Target, a nucleotidyltransferase family protein from Pseudobdellovibrionaceae: MKISKEMSRKQFAAAVVQQLEKHSISCVLVGGACVSIYTDEKHASKDLDFISPSSQENIEKALAEIGFERKGRYFNHPDSELYVEFPTGPVAIGNRIPVKPEGELKVQKTTIQMLSPTQSVMDRLSAWFHWNDRRSLIHALWICEKQPVSIDKIRRWAANENSEEKFGQFLEQYKKLSKK

Starting binder, a 76-residue helical minibinder: SYSLRNAQKAFFYLVNEHGDRLDESDREELESLMEKLKRLFSELQDSPSDELEDELDEALSEFENVASRVKAWINR

Computed backbone of the complex, before any changes:
């Protein structure tokens, strides 16, 4: 799969994953790109975050073969406005670490491992709980509008995050969505 | 944004779980950078701008550099 500016976010992510798999490098899509995918691009950011156990050096060598250039923490490609970052692992959601990603997305022959819709909601809510990030609260609600999620799983996790009050604020707005 | 959550995790690990192994200057530096990150994030929420995003990215890079150095020191 060749990087081009006509690629969707899903196709771009798949091209990155395919190249990394060629080098036996595993990765998991996390962060705002999951929100974009689960909301049919209602959230649109240019960066994609992947967690990988491989070194930045090995990732850089692999991505350079298909034209990526590293600039600090970011990997850019001249034929795309999207770019990638590899934050330090393991996968975490709030204070829960490690987390096994439960979502996947199939693009042609490539399978992208990623947070599930429920896990993406929890990831956004962790920013609401711990950083007072109102935009992440809105992103969580946007996922809930488009995806089935487990409110019971989120509630139990929020209790373990000592964040039941802020969970209550999310739940109040979530219930407004459920009123049709 | 996932990088900010990773910074918070690194801070908790180094300062809250291993704080008694830190010298005072390293602990103060990490605390100061975390306060700066939270301040810049709050300002960005109130008044989004490319300048504030750049400041946040620079502060995050600085925090990660310090955190990596301190983590390596603790694990030696």
């Amino acid at each position: 799969m060749k990087i081009s500016k006509e690629m969707s976010r899903k196709q771009f992510a798949a091209a990155v994953v395919q190249q990394l798999e060629k080098h036996s490098i595993s990765c998991v899509l996390v962060g705002g790109a999951c929100v974009s995918i689960y909301t049919d691009e209602k959230h649109a950011s240019k960066d994609l975050d992947f967690i990988s156990p491989s070194s930045q050096e090995n990732i850089e060598k692999a991505l350079a073969e298909i034209g990526f250039e590293r600039k600090g923490r970011y990997f850019n490609h001249p034929d795309s406005e999207l770019y990638v970052e590899f934050p330090t692992g393991p996968v975490a959601i709030g204070n829960r670490i490690p987390v096994k990603p439960e979502g996947e997305l199939k693009v042609q022959k490539t399978t992208i491992q990623m947070l599930s819709p429920t896990q993406s909601v929890m990831d956004r809510l962790s920013a609401w709980f711990h950083w007072n990030d109102r935009r992440s609260l809105i992103h969580a609600l946007w996922i809930c509008e488009k995806q089935p999620v487990s409110i019971d799983k989120i509630r139990r996790w929020a209790a373990n995050e000592n964040s039941e009050e802020k969970f209550g604020q999310f739940l109040e707005q979530y219930k407004k969505l459920s009123k049709k | 944004s996932y990088s900010l959550r990773n910074a918070q995790k690194a801070f908790f690990y180094l300062v809250n779980e291993h704080g008694d192994r830190l010298d005072e200057s390293d602990r103060e530096e990490l605390e100061s950078l975390m306060e700066k990150l939270k301040r810049l994030f709050s300002e960005l929420q109130d008044s989004p701008s490319d300048e504030l995003e750049d400041e946040l990215d620079e502060a995050l890079s600085e925090f990660e550099n310090v955190a990596s150095r301190v983590k390596a020191w603790i694990n030696r």

The target site comprises helical residues Asp123, Arg124, His130, Trp131, Arg134 and Arg135, strand residue Asp49, and loop residues including Pro87, Ala92, Gly94, Asn95, Ile97, Asn132 and Asp133. All structures and outcomes here are computed, and no affinity is measured. Each candidate derives from, and is compared with, the best design so far, called the reference. The first reference is the starting binder, which has no reliably modelled placement on the target.

L37A yields a binder predicted to grip the target far more firmly than the reference. Shortening this helix 2 side chain gives a well-defined complex, although Ala37 itself makes no consistent target contact. Leucine's bulk may obstruct docking near target Trp131. L37A is carried forward.

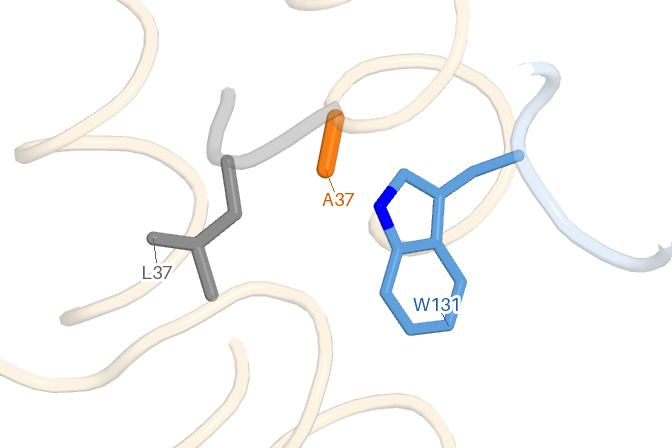
L37A near target Trp131, with the old side chain gray, the new one orange and the target blue, as in all close-ups. These views use one predicted model apiece and draw its polar contacts as dashes; a bond that most other predictions lack is treated as absent in the text.

Predicted binding strength for Y2R is far lower than for the reference. Binder Tyr2, in helix 1, only grazes target Arg73, and with Arg2 the complex is no longer well defined. Loss of the ring or repulsion from Arg73 could be responsible.

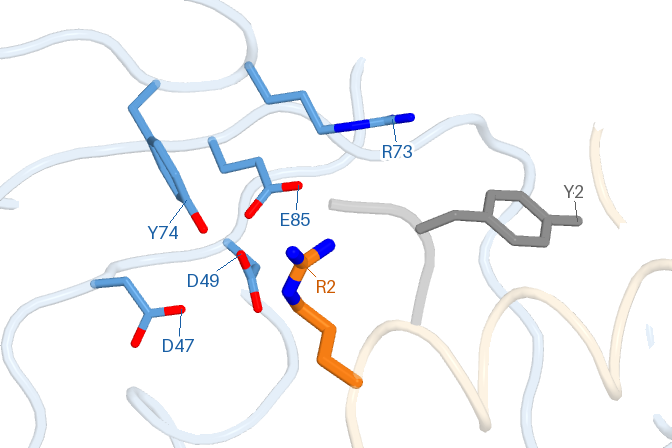
Y2R, superposed on the reference pose, with target Asp47, Asp49, Arg73, Tyr74 and Glu85.

Candidate L4Q+W73K is predicted to bind more tightly than the reference. In helix 1, Gln4 lies against target Trp131 as leucine did, while position 73, in helix 3, has no consistent contact before or after. The binder repositions: Tyr2 meets target Pro87, Gln8 hydrogen-bonds to Asn95, and Met34 reaches Trp131. Binder Arg5 and Gln8 leave Trp131, and Arg5 loses its hydrogen bond to the Asp123 backbone. Neither mutation can be credited alone, and both are retained.

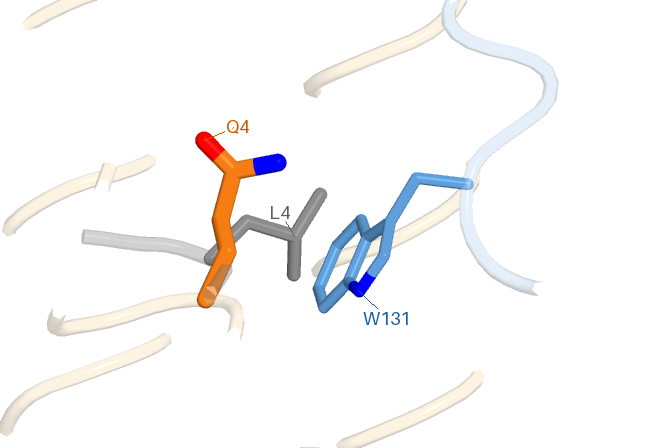
L4Q beside target Trp131.

Introduced into this binder, K9Y+Q45E is a large predicted setback. In helix 1, Lys9 rests on target Asn95, whereas Tyr9 lies across Ala92, Arg96, Ile97 and Pro98. In helix 2, Gln45 hydrogen-bonds to the backbone of target Asn132 and Arg134 and leans on Arg134. Glu45 keeps only the Arg134 hydrogen bond and brings negative charge near Asp133, and binder Asp46 loses its salt bridge to Arg134. These changes plausibly outweigh new contacts along helix 1.

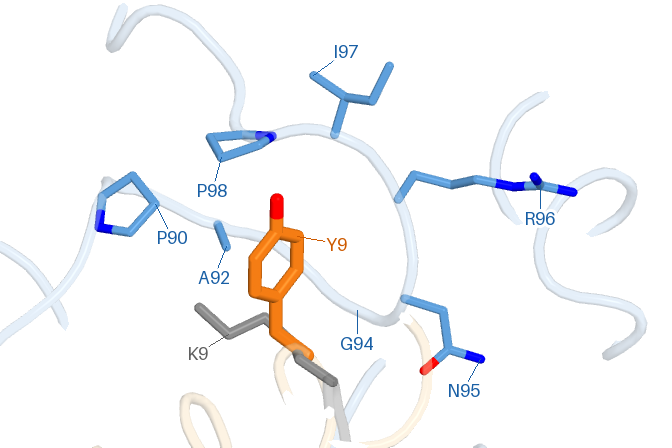
K9Y with target Pro90, Ala92 and Gly94 through Pro98.

Q4M+K38I leaves the modelled hold on the target much looser. In the reference, binder Gln4 and Lys38 (helix 2) both touch target Trp131, and Lys38 hydrogen-bonds to the His130 backbone. Isoleucine cannot supply that bond, which may contribute, but the candidate has no dependable pose to inspect.

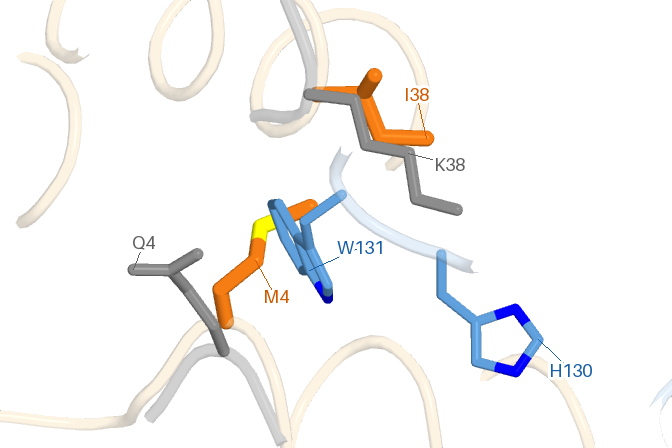
K38I and Q4M, superposed on the reference pose, with target His130 and Trp131.

Benchmarked against the reference, K9H+F41M ranks far lower for predicted binding. His9 touches target Ile97 instead of Asn95. In helix 2, Met41 still contacts target Trp131 and Asp133, though a flexible chain may fit them less well than a flat ring. Binder Gln45 also shifts its packing from Arg134 to Asp133.

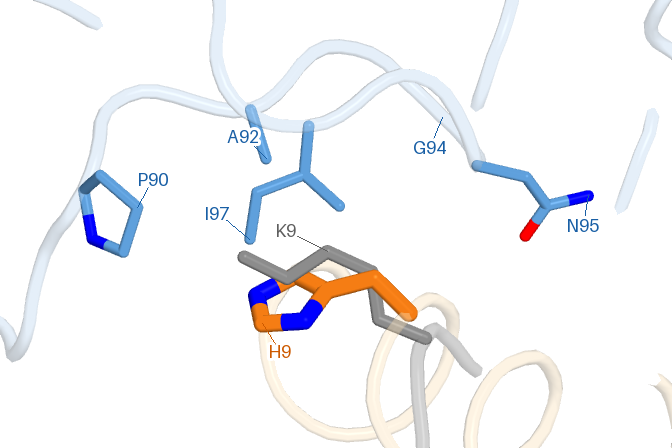
K9H with target Pro90, Ala92, Gly94, Asn95 and Ile97.

A37V yields a binder expected to grip the target far less firmly. In the current reference, Ala37 sits against target Trp131, and valine leaves the docking unresolved. Together with the leucine result, this suggests room for little more than a methyl group.

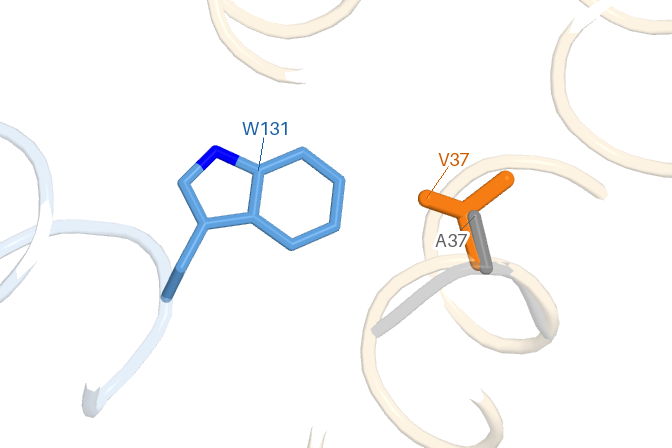
A37V, superposed on the reference pose, beside target Trp131.

Computed binding strength for Q4E+Q45E falls far below that of the reference. Glu4 stays on target Trp131, and binder Gln8 moves its hydrogen bond from Asn95 to Trp131. Glu45 forfeits the backbone hydrogen bonds of Gln45 and again approaches target Asp133. A carboxylate lacks the amide's donor group and would repel aspartate, making position 45 a plausible cause.

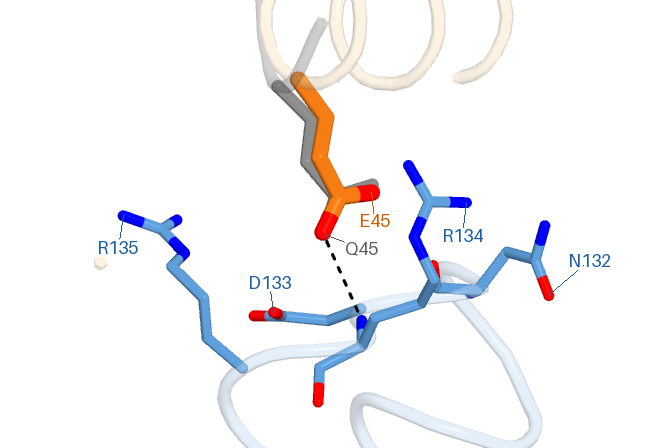
Q45E with target Asn132, Asp133, Arg134 and Arg135.

Candidate Q4F+Q45E is predicted to bind much more loosely. It replaces the glutamines facing target Trp131 and the Asn132–Arg134 segment, and no credible pose remains. Glu45 is common to three poor candidates, although a contribution from bulky Phe4 cannot be excluded.

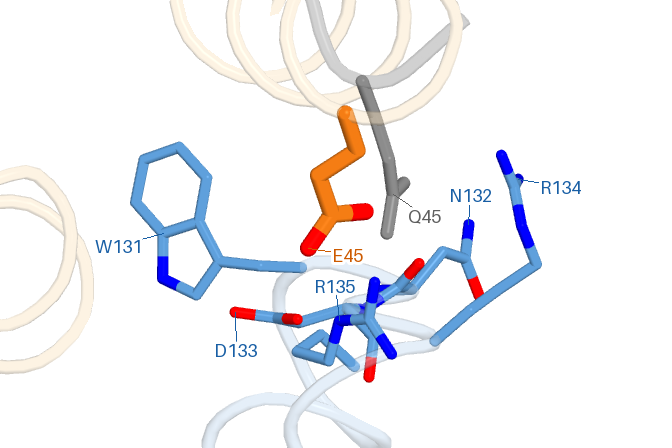
Q45E, superposed on the reference pose, with target Trp131 through Arg135.

N6D+Q45H is a major setback for modelled binding. Position 6, in helix 1, has no stable contact as either residue. His45 hydrogen-bonds to target Arg135 in place of the Asn132 and Arg134 backbone. The binder shifts, separating its Tyr2 from Pro87 and its Asp46 from Arg134. Avoiding negative charge at position 45 may therefore be insufficient, with glutamine's geometry also mattering.

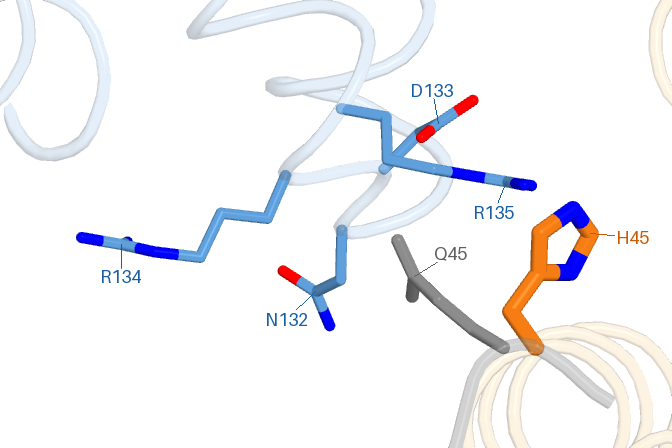
Q45H with target Asn132, Asp133, Arg134 and Arg135.

K9R+E17Q leaves the predicted hold on the target tighter. Arg9 preserves lysine's contact with target Asn95, adds packing on Ala92 and Ile97, and hydrogen-bonds to the Gly94 backbone. Its long chain and guanidinium group appear well suited to this loop. Position 17, in helix 1, has no persistent contact before or after, so Arg9 is the likelier contributor, though it is not tested alone. Both mutations enter the reference.

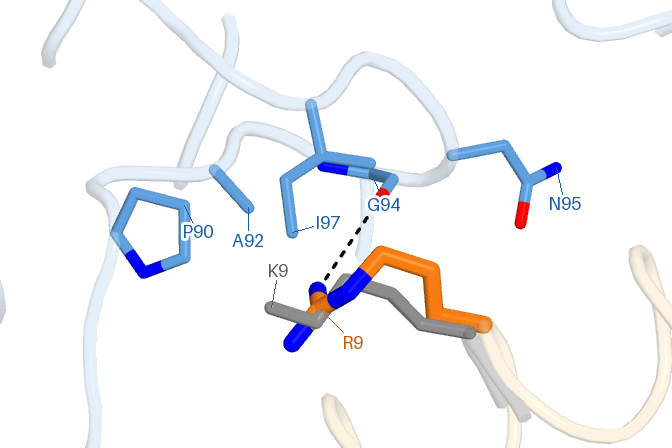
K9R with target Pro90, Ala92, Gly94, Asn95 and Ile97.

Against this reference, R9K+F12M ranks far lower for computed binding. Lys9 merely brushes target Ala92, Gly94 and Ile97, without arginine's backbone hydrogen bond. Met12, in helix 1, contacts target Asn95 as Phe12 did. Positive charge alone seems not to reproduce arginine's fit, although losing the Phe12 ring may also cost.

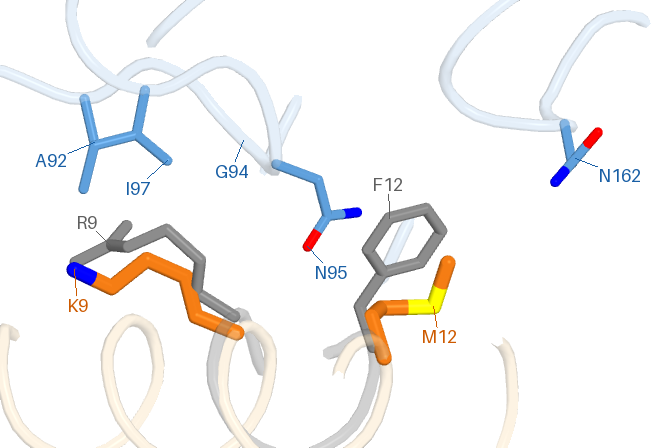
R9K and F12M with target Ala92, Gly94, Asn95, Ile97 and Asn162.

Y2W+Q8R yields a binder predicted to grip about as firmly as the reference. Trp2 keeps tyrosine's contact with target Pro87, extends to Val30 and Asp49, and hydrogen-bonds to Asp49. In helix 1, Gln8 rests on target His130, and Arg8 adds hydrogen bonds to Asn95 and His130 and packing on Trp131. However, binder Arg9 leaves Asn95 and Lys38 loses its His130 backbone bond. Gains and losses may cancel, and the reference is unchanged.

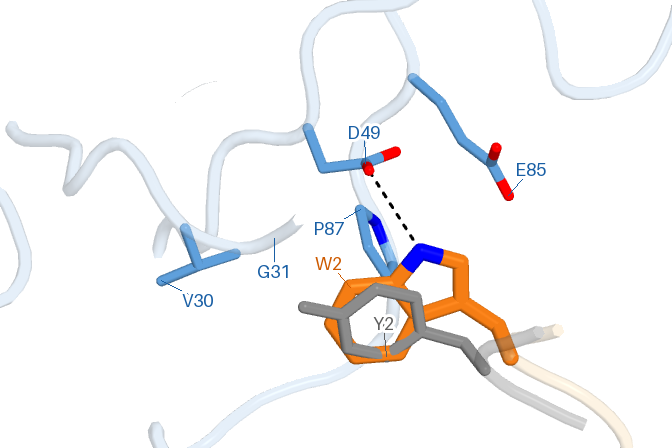
Y2W with target Val30, Gly31, Asp49, Glu85 and Pro87.

Expected binding strength for Q8L+F41H is far below that of the reference. Leu8 maintains contact with target His130. His41 stays on Trp131 but hydrogen-bonds to Asp133 rather than packing against it. Binder Arg9 trades its Asn95 contact for a bond to the Thr88 backbone. The smaller, polar ring at position 41 may be a poor substitute, but its effect is not isolated.

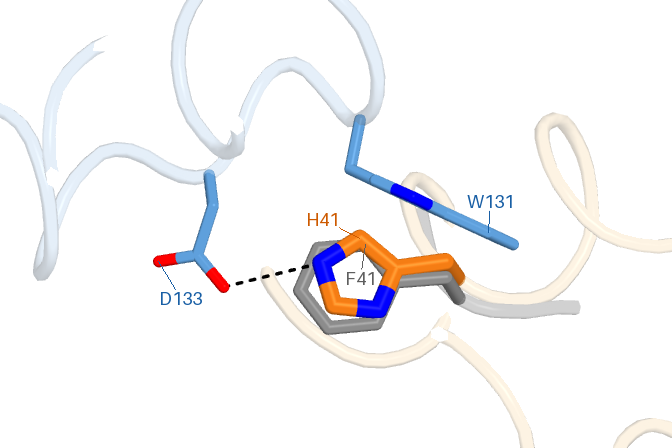
F41H with target Trp131 and Asp133.

Candidate Q4H+F41L is predicted to bind far more loosely. His4 and Leu41 both keep contact with target Trp131, but Leu41 no longer touches Asp133. New contacts from binder Tyr2 to Val30 and Gln8 to Trp131 evidently do not compensate. As with methionine and histidine, the loss of phenylalanine's broad nonpolar face is a possible explanation.

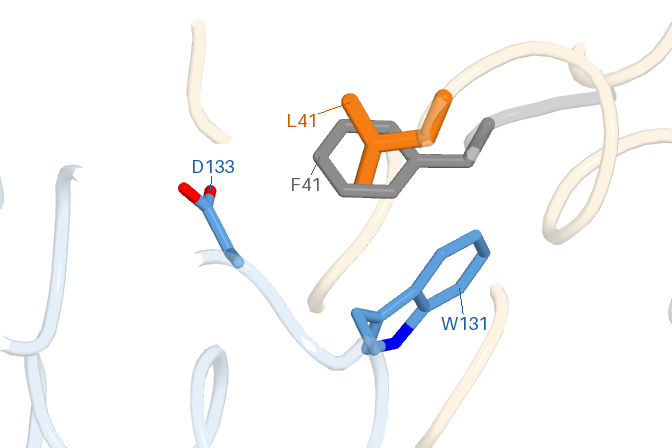
F41L with target Trp131 and Asp133.

Y2R+Q4V is a large predicted setback. Arg2 abandons target Pro87 for salt bridges with Asp49 and Glu85, while lying close to the like-charged Arg73. Val4 remains on Trp131. The binder moves, and its Arg9 loses packing on Asn95 and Ile97. The salt bridges apparently fail to offset these changes, consistent with the result for Y2R alone.

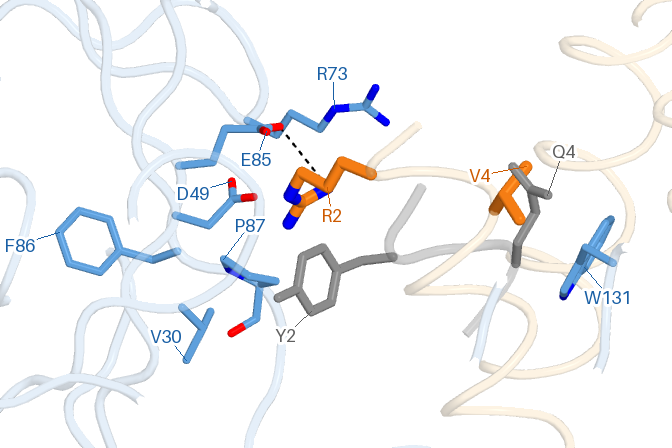
Y2R and Q4V with target Val30, Asp49, Arg73, Glu85, Phe86, Pro87 and Trp131.

The best design overall carries L4Q+K9R+E17Q+L37A+W73K. It has a confidently modelled interface and is predicted to bind far better than the starting binder.

Final sequence: SYSQRNAQRAFFYLVNQHGDRLDESDREELESLMEKAKRLFSELQDSPSDELEDELDEALSEFENVASRVKAKINR

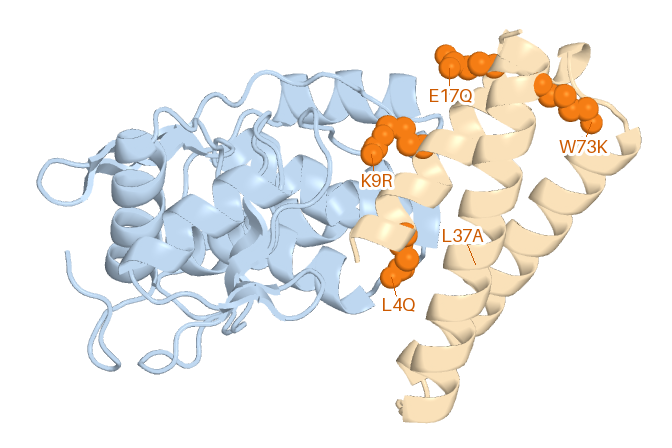
The final complex, with the target pale blue, the binder pale orange and side chains that differ from the start as orange spheres.

The predictions favor a binder that surrounds target Trp131 with helices 1 and 2, using Gln4, Met34, Ala37, Lys38 and Phe41. The clearest preference is for alanine over valine or leucine at position 37. Phenylalanine is favored at 41, where it spans Trp131 and Asp133, and lysine at 38 adds a hydrogen bond to the His130 backbone. Further along helix 2, the models favor a neutral amide, Gln45, against the Asn132 and Arg134 backbone, with Asp46 pairing with Arg134.

On helix 1, they favor an aromatic residue at position 2 against target Pro87 and arginine at 9 along the Ala92–Ile97 loop. Binder Phe12 rests on Asn95, Gln8 on His130, and Arg5 forms a salt bridge with Asp123 despite neighboring Arg124.

The predictions disfavor added bulk at 37, arginine at 2, glutamate or histidine at 45, and methionine, histidine or leucine at 41. Only the results at positions 2 and 37 include single mutations, so the other preferences are inferred from pairs or from modelled contacts. New contacts bring no predicted gain in candidates that also give up established ones.